The target is a Planctomycetota protein annotated as "Recombination and DNA repair", possibly a single domain of it.

Target sequence: MTSESPKSPEWTEREPESDPMRTAFVAAIEALRPGEVVSYGDVAARAGYPRRHRAVGQLLGASSDALPWWRVVYNDGRLPPVNPSLQEQRLLEEGVIMKRLRVLKSPLGRFAPALQSELVDPAQDL

Starting antibody Fv, numbered sequentially along each chain: VH: QVQLVQSGAEVKKPGASVKVSCKASGYTFRYEPIHWVRQAPGQGLEWMGRIATENGKTKYAPRLQDRVTMTRDTSTSTVYMELSSLRSEDTAVYYCARIEERHDRFYWGQGTTVTVSS VL: DVVMTQSPLSLPVTLGQPASISCKSSQSLVYVDGNNLLHWFQQRPGQSPRRLIYKASNRDSGVPDRFSGSGSGTDFTLKISRVEAEDVGVYYCMQDLQFPYTFGQGTRLEIK

Predicted starting complex, target first:
Amino acid sequence: MTSESPKSPEWTEREPESDPMRTAFVAAIEALRPGEVVSYGDVAARAGYPRRHRAVGQLLGASSDALPWWRVVYNDGRLPPVNPSLQEQRLLEEGVIMKRLRVLKSPLGRFAPALQSELVDPAQDL
Amino acid sequence: QVQLVQSGAEVKKPGASVKVSCKASGYTFRYEPIHWVRQAPGQGLEWMGRIATENGKTKYAPRLQDRVTMTRDTSTSTVYMELSSLRSEDTAVYYCARIEERHDRFYWGQGTTVTVSS
Amino acid sequence: DVVMTQSPLSLPVTLGQPASISCKSSQSLVYVDGNNLLHWFQQRPGQSPRRLIYKASNRDSGVPDRFSGSGSGTDFTLKISRVEAEDVGVYYCMQDLQFPYTFGQGTRLEIK
């Protein structure tokens, strides 16, 4: 008993059976920029579910076409074995430094140089 | 369902340019690059280049790099391939495609015939 | 550029019989993970190409099990155990180890 009319005023607003964890994972992954490399654990932590890194992997395995999946790696920089040749190729194009399928440095994210605080300069004349 | 729908056939004179469009639908047109491959009549496939849809960065086959330009419009989920200084040997069917090995859903556009004749 | 050389270029086959297509590359296609970055495509008459085999030996979803790929390094083979009428078309190998991506010349399979 479903309506296919796109303009139907009677179409029921569907509340998807949303999984707020999946929604948060998707948002965290979509926020990744070119050259930003994070771990599965970093995605989970940014999403507010810091112990659920395995679920991040399951999500990416099921729906990678819609997400910047290549920007997510293991916490020590190793690439997962799913499609490492393509992943490395894309990371190199984004300015990521690689050695033998491992991320060494990236412009942004877990493998970036330490950031300097910009909030306060105590040497400033107060 | 994923589709790549290309613009219609073109007839051009030598020295002109052609711009072929490729519109993606049925999937998120954001992260996966689009490749262009051409096929002259009775001949094999030639990879022309690809464009990364997120940032517009391109890689071109060296034989074509001085004549080919690929662009994208993310708001319409469309990529474009322009080939300038056309010659008769550019007569071919031009395909846009997702040919990366990661994806289980391989899609090629229907092809666009470009005929270059005086 | 990596040169991909197919043989034969024309392959007439009796319906129900096996077919075998060779592809040789001018350099090794083995990536650091041990995979061969060599893929096989089928183009039926009047249609766009479709991928059959990826990474030398892995069948794509929906490809009949009569298709198989083998080989490593520079020498690769596509086999059809029993050719059917729907298998008529042109078969291409392709490498994506390095830019530019390159195809073999194609092998035209026909029923004789």

All structures here are computed, and the effect of each change is inferred from how a prediction model rates the interface, not from measurement.

The first candidate carries VL L37W, in CDR-L1, where the original leucine rests against S85 in a helix of the target. Computed binding goes down, and the starting design remains the current lead. The model cannot place this candidate reliably, so the contacts of the tryptophan are unknown. A plausible reading is that the space beside this helix accommodates a leucine more readily than a broad, rigid indole ring.

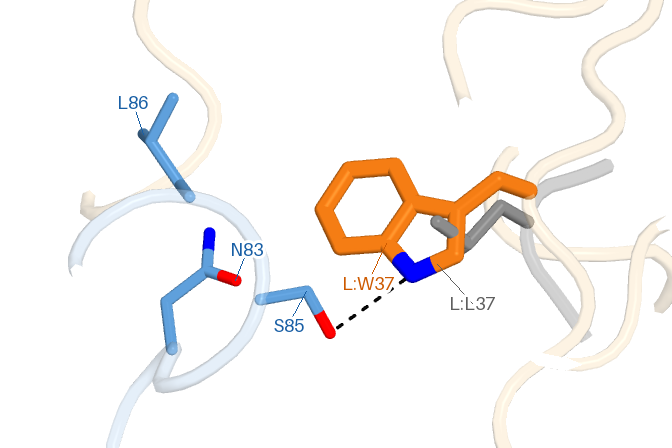
VL L37W is shown near target N83, S85 and L86, with the old side chain in gray, the new one in orange and the target's residues in blue. These views use one predicted model apiece and draw its polar contacts as dashes; some don't hold up in repeat predictions, and the text doesn't count them.

In CDR-H1, VH R30S replaces an arginine that forms a salt bridge with target E30. By the model, this candidate is far less likely to bind than the current lead, and it has no dependable bound arrangement. Serine has neither the charge nor the reach to pair with the glutamate, which suggests that the salt bridge helps to hold the starting design in position.

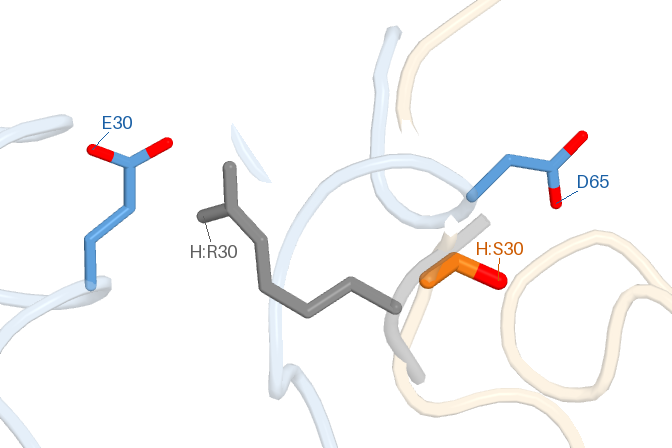
VH R30S is overlaid on the starting pose, with target E30 and D65.

VH E100R reverses a charge in CDR-H3, at a glutamate that lies against target L86. The modelled interaction gets much weaker, and the glutamate stays. The predicted complex is too uncertain to supply new contacts. Target R90 is nearby, however, so an arginine here may meet repulsion as well as needing more room.

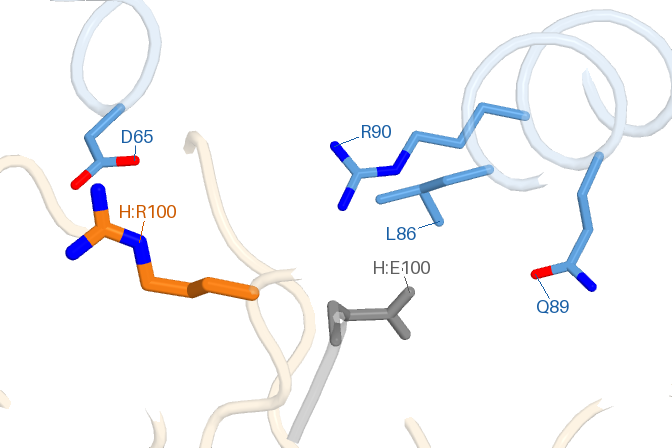
VH E100R is superimposed on the starting pose beside target D65, L86, Q89 and R90.

Two residues along the same loop, VH R102P puts proline in place of an arginine that packs against target W69. The result is a far poorer predicted binder, for which the model finds no convincing placement. Proline gives up the long side chain that can lie along a tryptophan ring, and it also restricts the backbone and removes an amide hydrogen. Either the lost packing or an altered loop shape could be responsible.

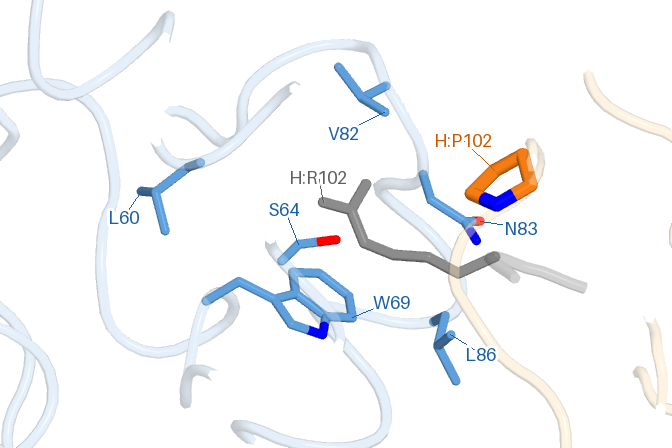
VH R102P is drawn on the starting pose among target L60, S64, W69 and V82.

The next candidate, VL K55E, alters the CDR-L2 lysine that hydrogen-bonds to target N83. Computed binding falls steeply, and the lysine is retained. No trustworthy structure is available to explain the fall. Since lysine donates hydrogen bonds and a charged glutamate can only accept them, the likely requirement is for a donor, a positive charge or both.

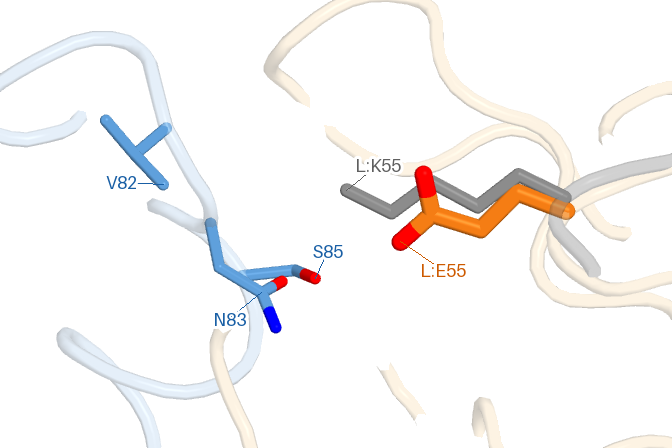
VL K55E is overlaid on the starting pose next to target V82, N83 and S85.

VH E100Y returns to the glutamate beside target L86 and substitutes a neutral aromatic ring. This candidate is much less likely to bind, by the model, and its position on the target is unresolved. Charge repulsion cannot account for both tyrosine and arginine faring badly. Both are larger than glutamate and both remove its carboxylate, so limited room or a need for the acidic group fits the pair better.

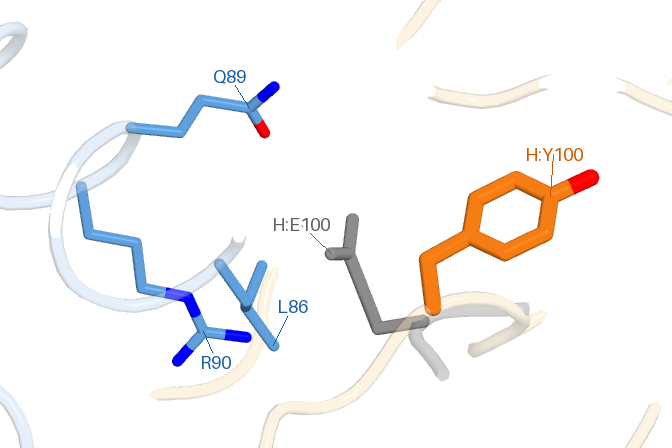
VH E100Y is placed on the starting pose with target L86, Q89 and R90.

With VH R102T, the arginine lying on target W69 becomes a short, branched, polar residue. The modelled interaction weakens greatly, leaving the starting design as the current lead. New contacts cannot be assigned with confidence. Threonine keeps the backbone amide hydrogen that proline lacks, so the simplest explanation covering both changes is the loss of the arginine side chain itself.

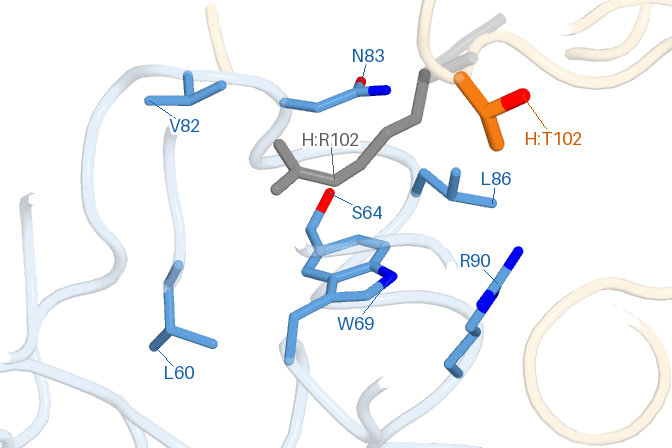
VH R102T is superimposed on the starting pose near target L60, S64, W69 and V82.

VL Y31D changes a CDR-L1 tyrosine that packs against target S85 and L101 and hydrogen-bonds to target E88. The candidate is a much poorer predicted binder and does not settle into a reliable complex. Aspartate offers little surface in place of the ring, and it brings a negative charge toward the glutamate that the tyrosine engages. Both effects probably contribute.

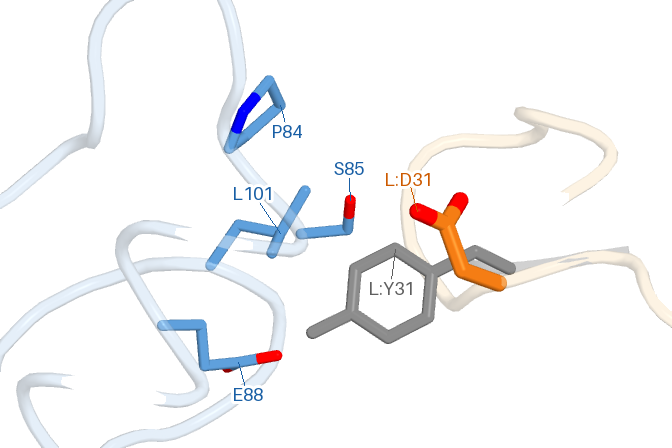
VL Y31D is drawn on the starting pose with target P84, S85, E88 and L101.

In CDR-H2, VH A52Y replaces an alanine that makes no consistent contact with the target. Computed binding rises sharply, and this candidate becomes the current lead. The tyrosine hydrogen-bonds to target Q89 and lies against target R90 and E93, apparently spanning a gap to the helix that a methyl group leaves open. Elsewhere, VH E101 meets target W69 and VH H103 hydrogen-bonds to the backbone of target G61, while VH E32 loses its salt bridge with target R90. The gain may therefore reflect both the added ring and a resettling of the neighbouring loops.

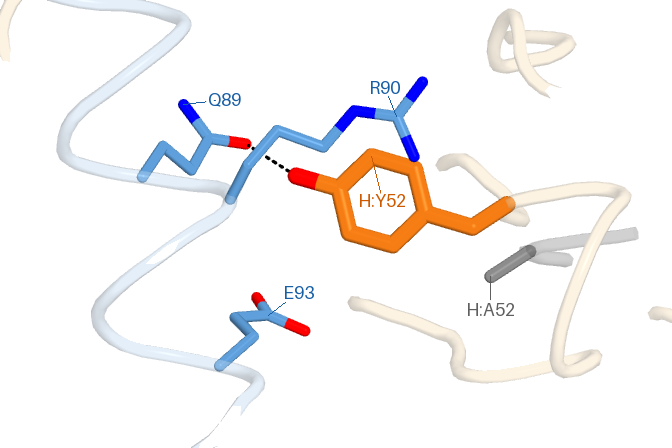
VH A52Y is shown with target Q89, R90 and E93.

On this background, VL V32K exchanges a valine that touches target L101 for lysine. The modelled interaction is essentially unchanged, and the valine is kept. The lysine preserves the contact with target L101 and adds packing and a salt bridge with target E88. The binder also shifts: among other adjustments, VH E54 pairs with target R90, while VH E101 loses its contacts with target W69 and N83. These gains and losses may roughly cancel.

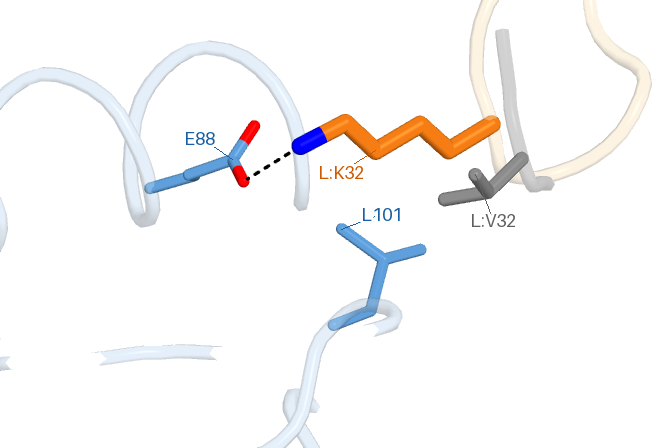
VL V32K appears beside target E88 and L101.

VH I99R concerns a CDR-H3 isoleucine that only grazes target L86. The candidate is a better predicted binder and takes over as the current lead, now carrying VH A52Y/I99R. The arginine packs against target L86 without forming a salt bridge to the target, which points to its reach as the useful property. Around it, VH D104 gains a hydrogen bond to target N83, VL D96 a backbone hydrogen bond to target Q89, and VH E54 a salt bridge with target R90. VH E101 leaves target W69, but VH E100 no longer sits close to the like charge of target D65, so part of the benefit may be indirect.

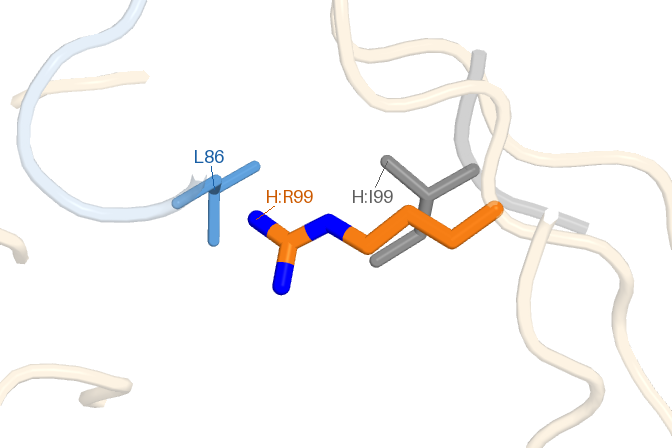
VH I99R is shown alongside target L86.

VL V32K is then applied to this new lead, again replacing the valine against target L101. Computed binding holds about level, and the change is not carried forward. The lysine once more pairs with target E88 and touches target L101, while the links from VH E54 to target R90 and from VL D96 to target Q89 disappear. In two backgrounds, then, the added salt bridge brings no net predicted benefit, perhaps because it comes at the expense of other contacts.

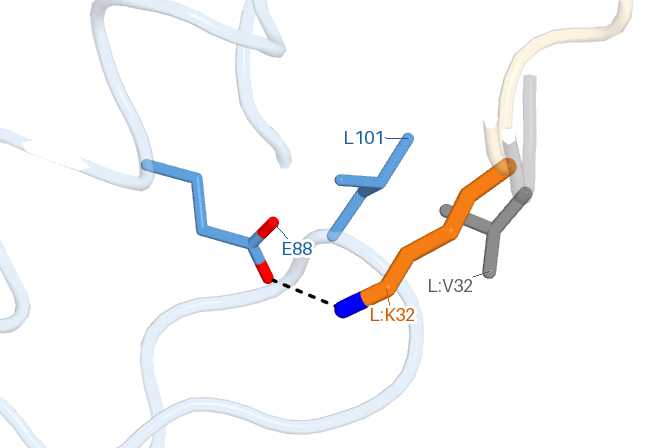
VL V32K is drawn with target E88 and L101.

VH R102M replaces an arginine that, in the current lead, packs against target L60, W69 and V82 and hydrogen-bonds to the backbone of that leucine. By the model, the candidate is about as likely to bind as before, so the arginine remains. Methionine covers the same three residues along with target G61 and S64. VH E100 gains a hydrogen bond to target S64, and VL D96 loses its bond to target Q89. Set beside proline and threonine, this suggests that a long, flexible side chain matters more here than charge, although those changes were made in the starting design.

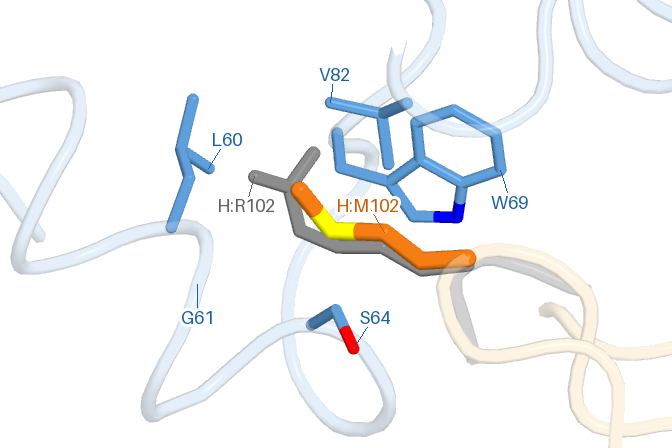
VH R102M is shown among target L60, G61, S64, W69 and V82.

Back in CDR-H1, VH E32S changes a glutamate that now sits against target D65, with the two negative charges close together. The modelled interaction gets stronger, and the current lead becomes VH E32S/A52Y/I99R. Serine stays in contact with target D65 and hydrogen-bonds to it, most likely turning a repulsion into an attraction. VH Y31 also reaches that aspartate, and VH E100 bonds to its backbone and packs against target S64. These additions appear to outweigh the loss of the links from VH E54 to target R90 and from VL D96 to target Q89.

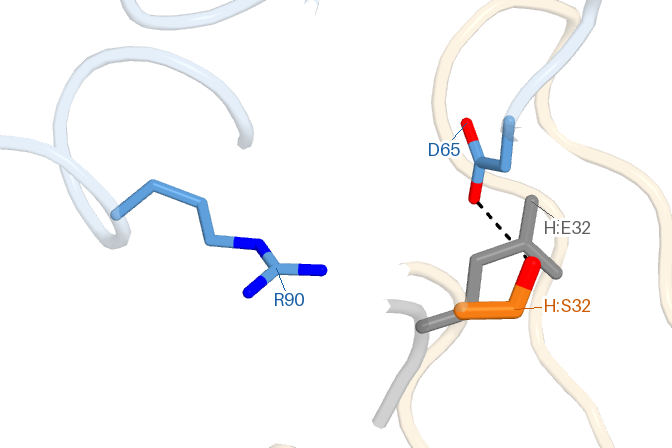
VH E32S appears with target D65 and R90.

VH R98S shortens an arginine at the base of CDR-H3 that makes only marginal contact with target D65 in the current lead. Computed binding drops, and the change is set aside. The serine has no lasting contact with the target. VH S32 loses its hydrogen bond to target D65, VH E100 comes away from target S64, and VH E54 trades target R71 for target R90 and W70. The arginine may thus support the surrounding loops, or offset the local negative charge, more than its slight direct contact implies.

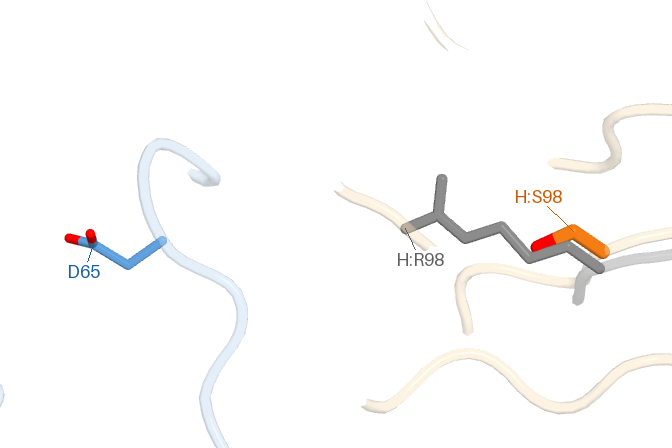
VH R98S is shown near target D65.

At the adjacent position, VH R99S replaces the arginine resting on target L86. This candidate is a far poorer predicted binder than the current lead. The serine does not engage the target, VH T28 parts from target A66, and VH E100 loses its packing on target S64 and its bond to the backbone of target D65. A salt bridge from VH R98 to target D65 forms but does not compensate. Taken together, serine, isoleucine and arginine suggest that this position needs enough length to reach target L86, though a role for charge cannot be excluded.

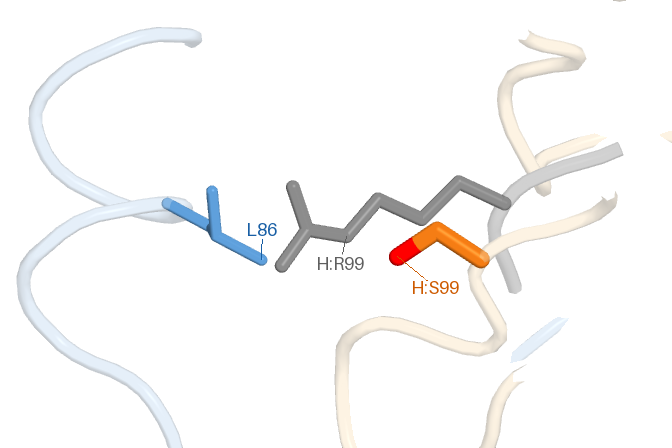
VH R99S is drawn next to target L86.

VH R102K substitutes one basic residue for another, at an arginine that now packs against target S64, W69 and V82, bonds to the backbone of target L60, and uses its own backbone to bond to target D65. The modelled interaction stays much the same, and the current lead stands. Lysine touches target L60, S64 and W69 and keeps the bond to target D65, but lacks the one to target L60. As with methionine, a long side chain seems sufficient without the guanidinium group.

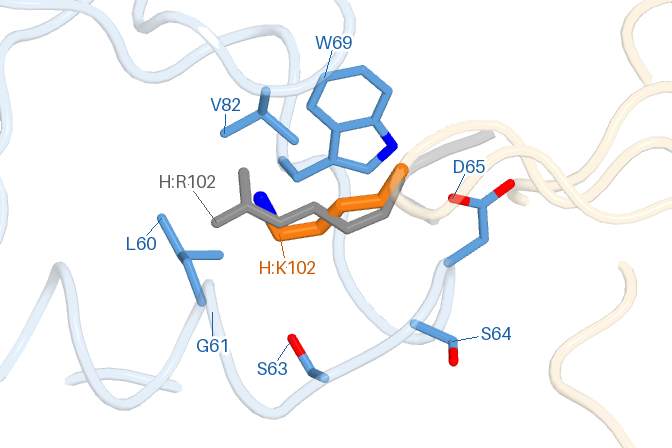
VH R102K is shown among target L60, S64, D65, W69 and V82.

The best design of the series carries VH E32S/A52Y/I99R with VL unchanged. Its interface is confidently predicted, and by the model it is far more likely to bind than the starting design.

Final sequence: VH: QVQLVQSGAEVKKPGASVKVSCKASGYTFRYSPIHWVRQAPGQGLEWMGRIYTENGKTKYAPRLQDRVTMTRDTSTSTVYMELSSLRSEDTAVYYCARREERHDRFYWGQGTTVTVSS VL: DVVMTQSPLSLPVTLGQPASISCKSSQSLVYVDGNNLLHWFQQRPGQSPRRLIYKASNRDSGVPDRFSGSGSGTDFTLKISRVEAEDVGVYYCMQDLQFPYTFGQGTRLEIK

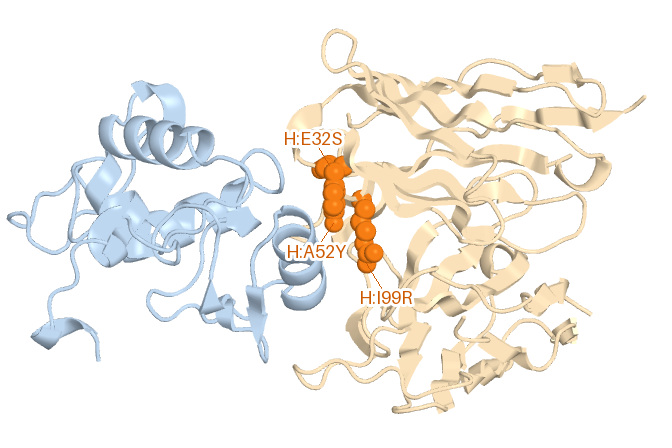
The whole complex is shown with the target in pale blue, the binder in pale orange and the side chains of VH E32S/A52Y/I99R as orange spheres.

The predictions favor a binder that covers the target helix from P84 to E94 with side chains large enough to reach it. A tyrosine at VH 52 lies on target R90 and E93, and a long residue at VH 99, arginine being the best of those tried, reaches target L86. VL Y31 supplies a ring for target P84, S85 and L101 and a hydrogen bond for target E88, while VL K55 bonds to the adjoining target N83. The salt bridges from VH R50 to target E93 and from VH E54 to target R71, and the contacts of VL F99 and VL Y101 with target Q89, belong to the modelled interface but are untested by substitution.

Across the target stretch from L60 to W70, the predictions favor a small, neutral hydrogen-bonding residue at VH 32 facing target D65, and a long, flexible one at VH 102 against target W69, where arginine, methionine and lysine serve about equally. They also favor keeping VH R30, VH R98 and VH E100, even though neither arginine is a prominent contact in the final complex and the glutamate lies near target D65. The changes to avoid, by the model, are short side chains at VH 99 or VH 102, bulky ones at VH 100 or VL 37, and acidic ones at VL 31 or VL 55. An extra salt bridge from VL 32 brings no predicted advantage.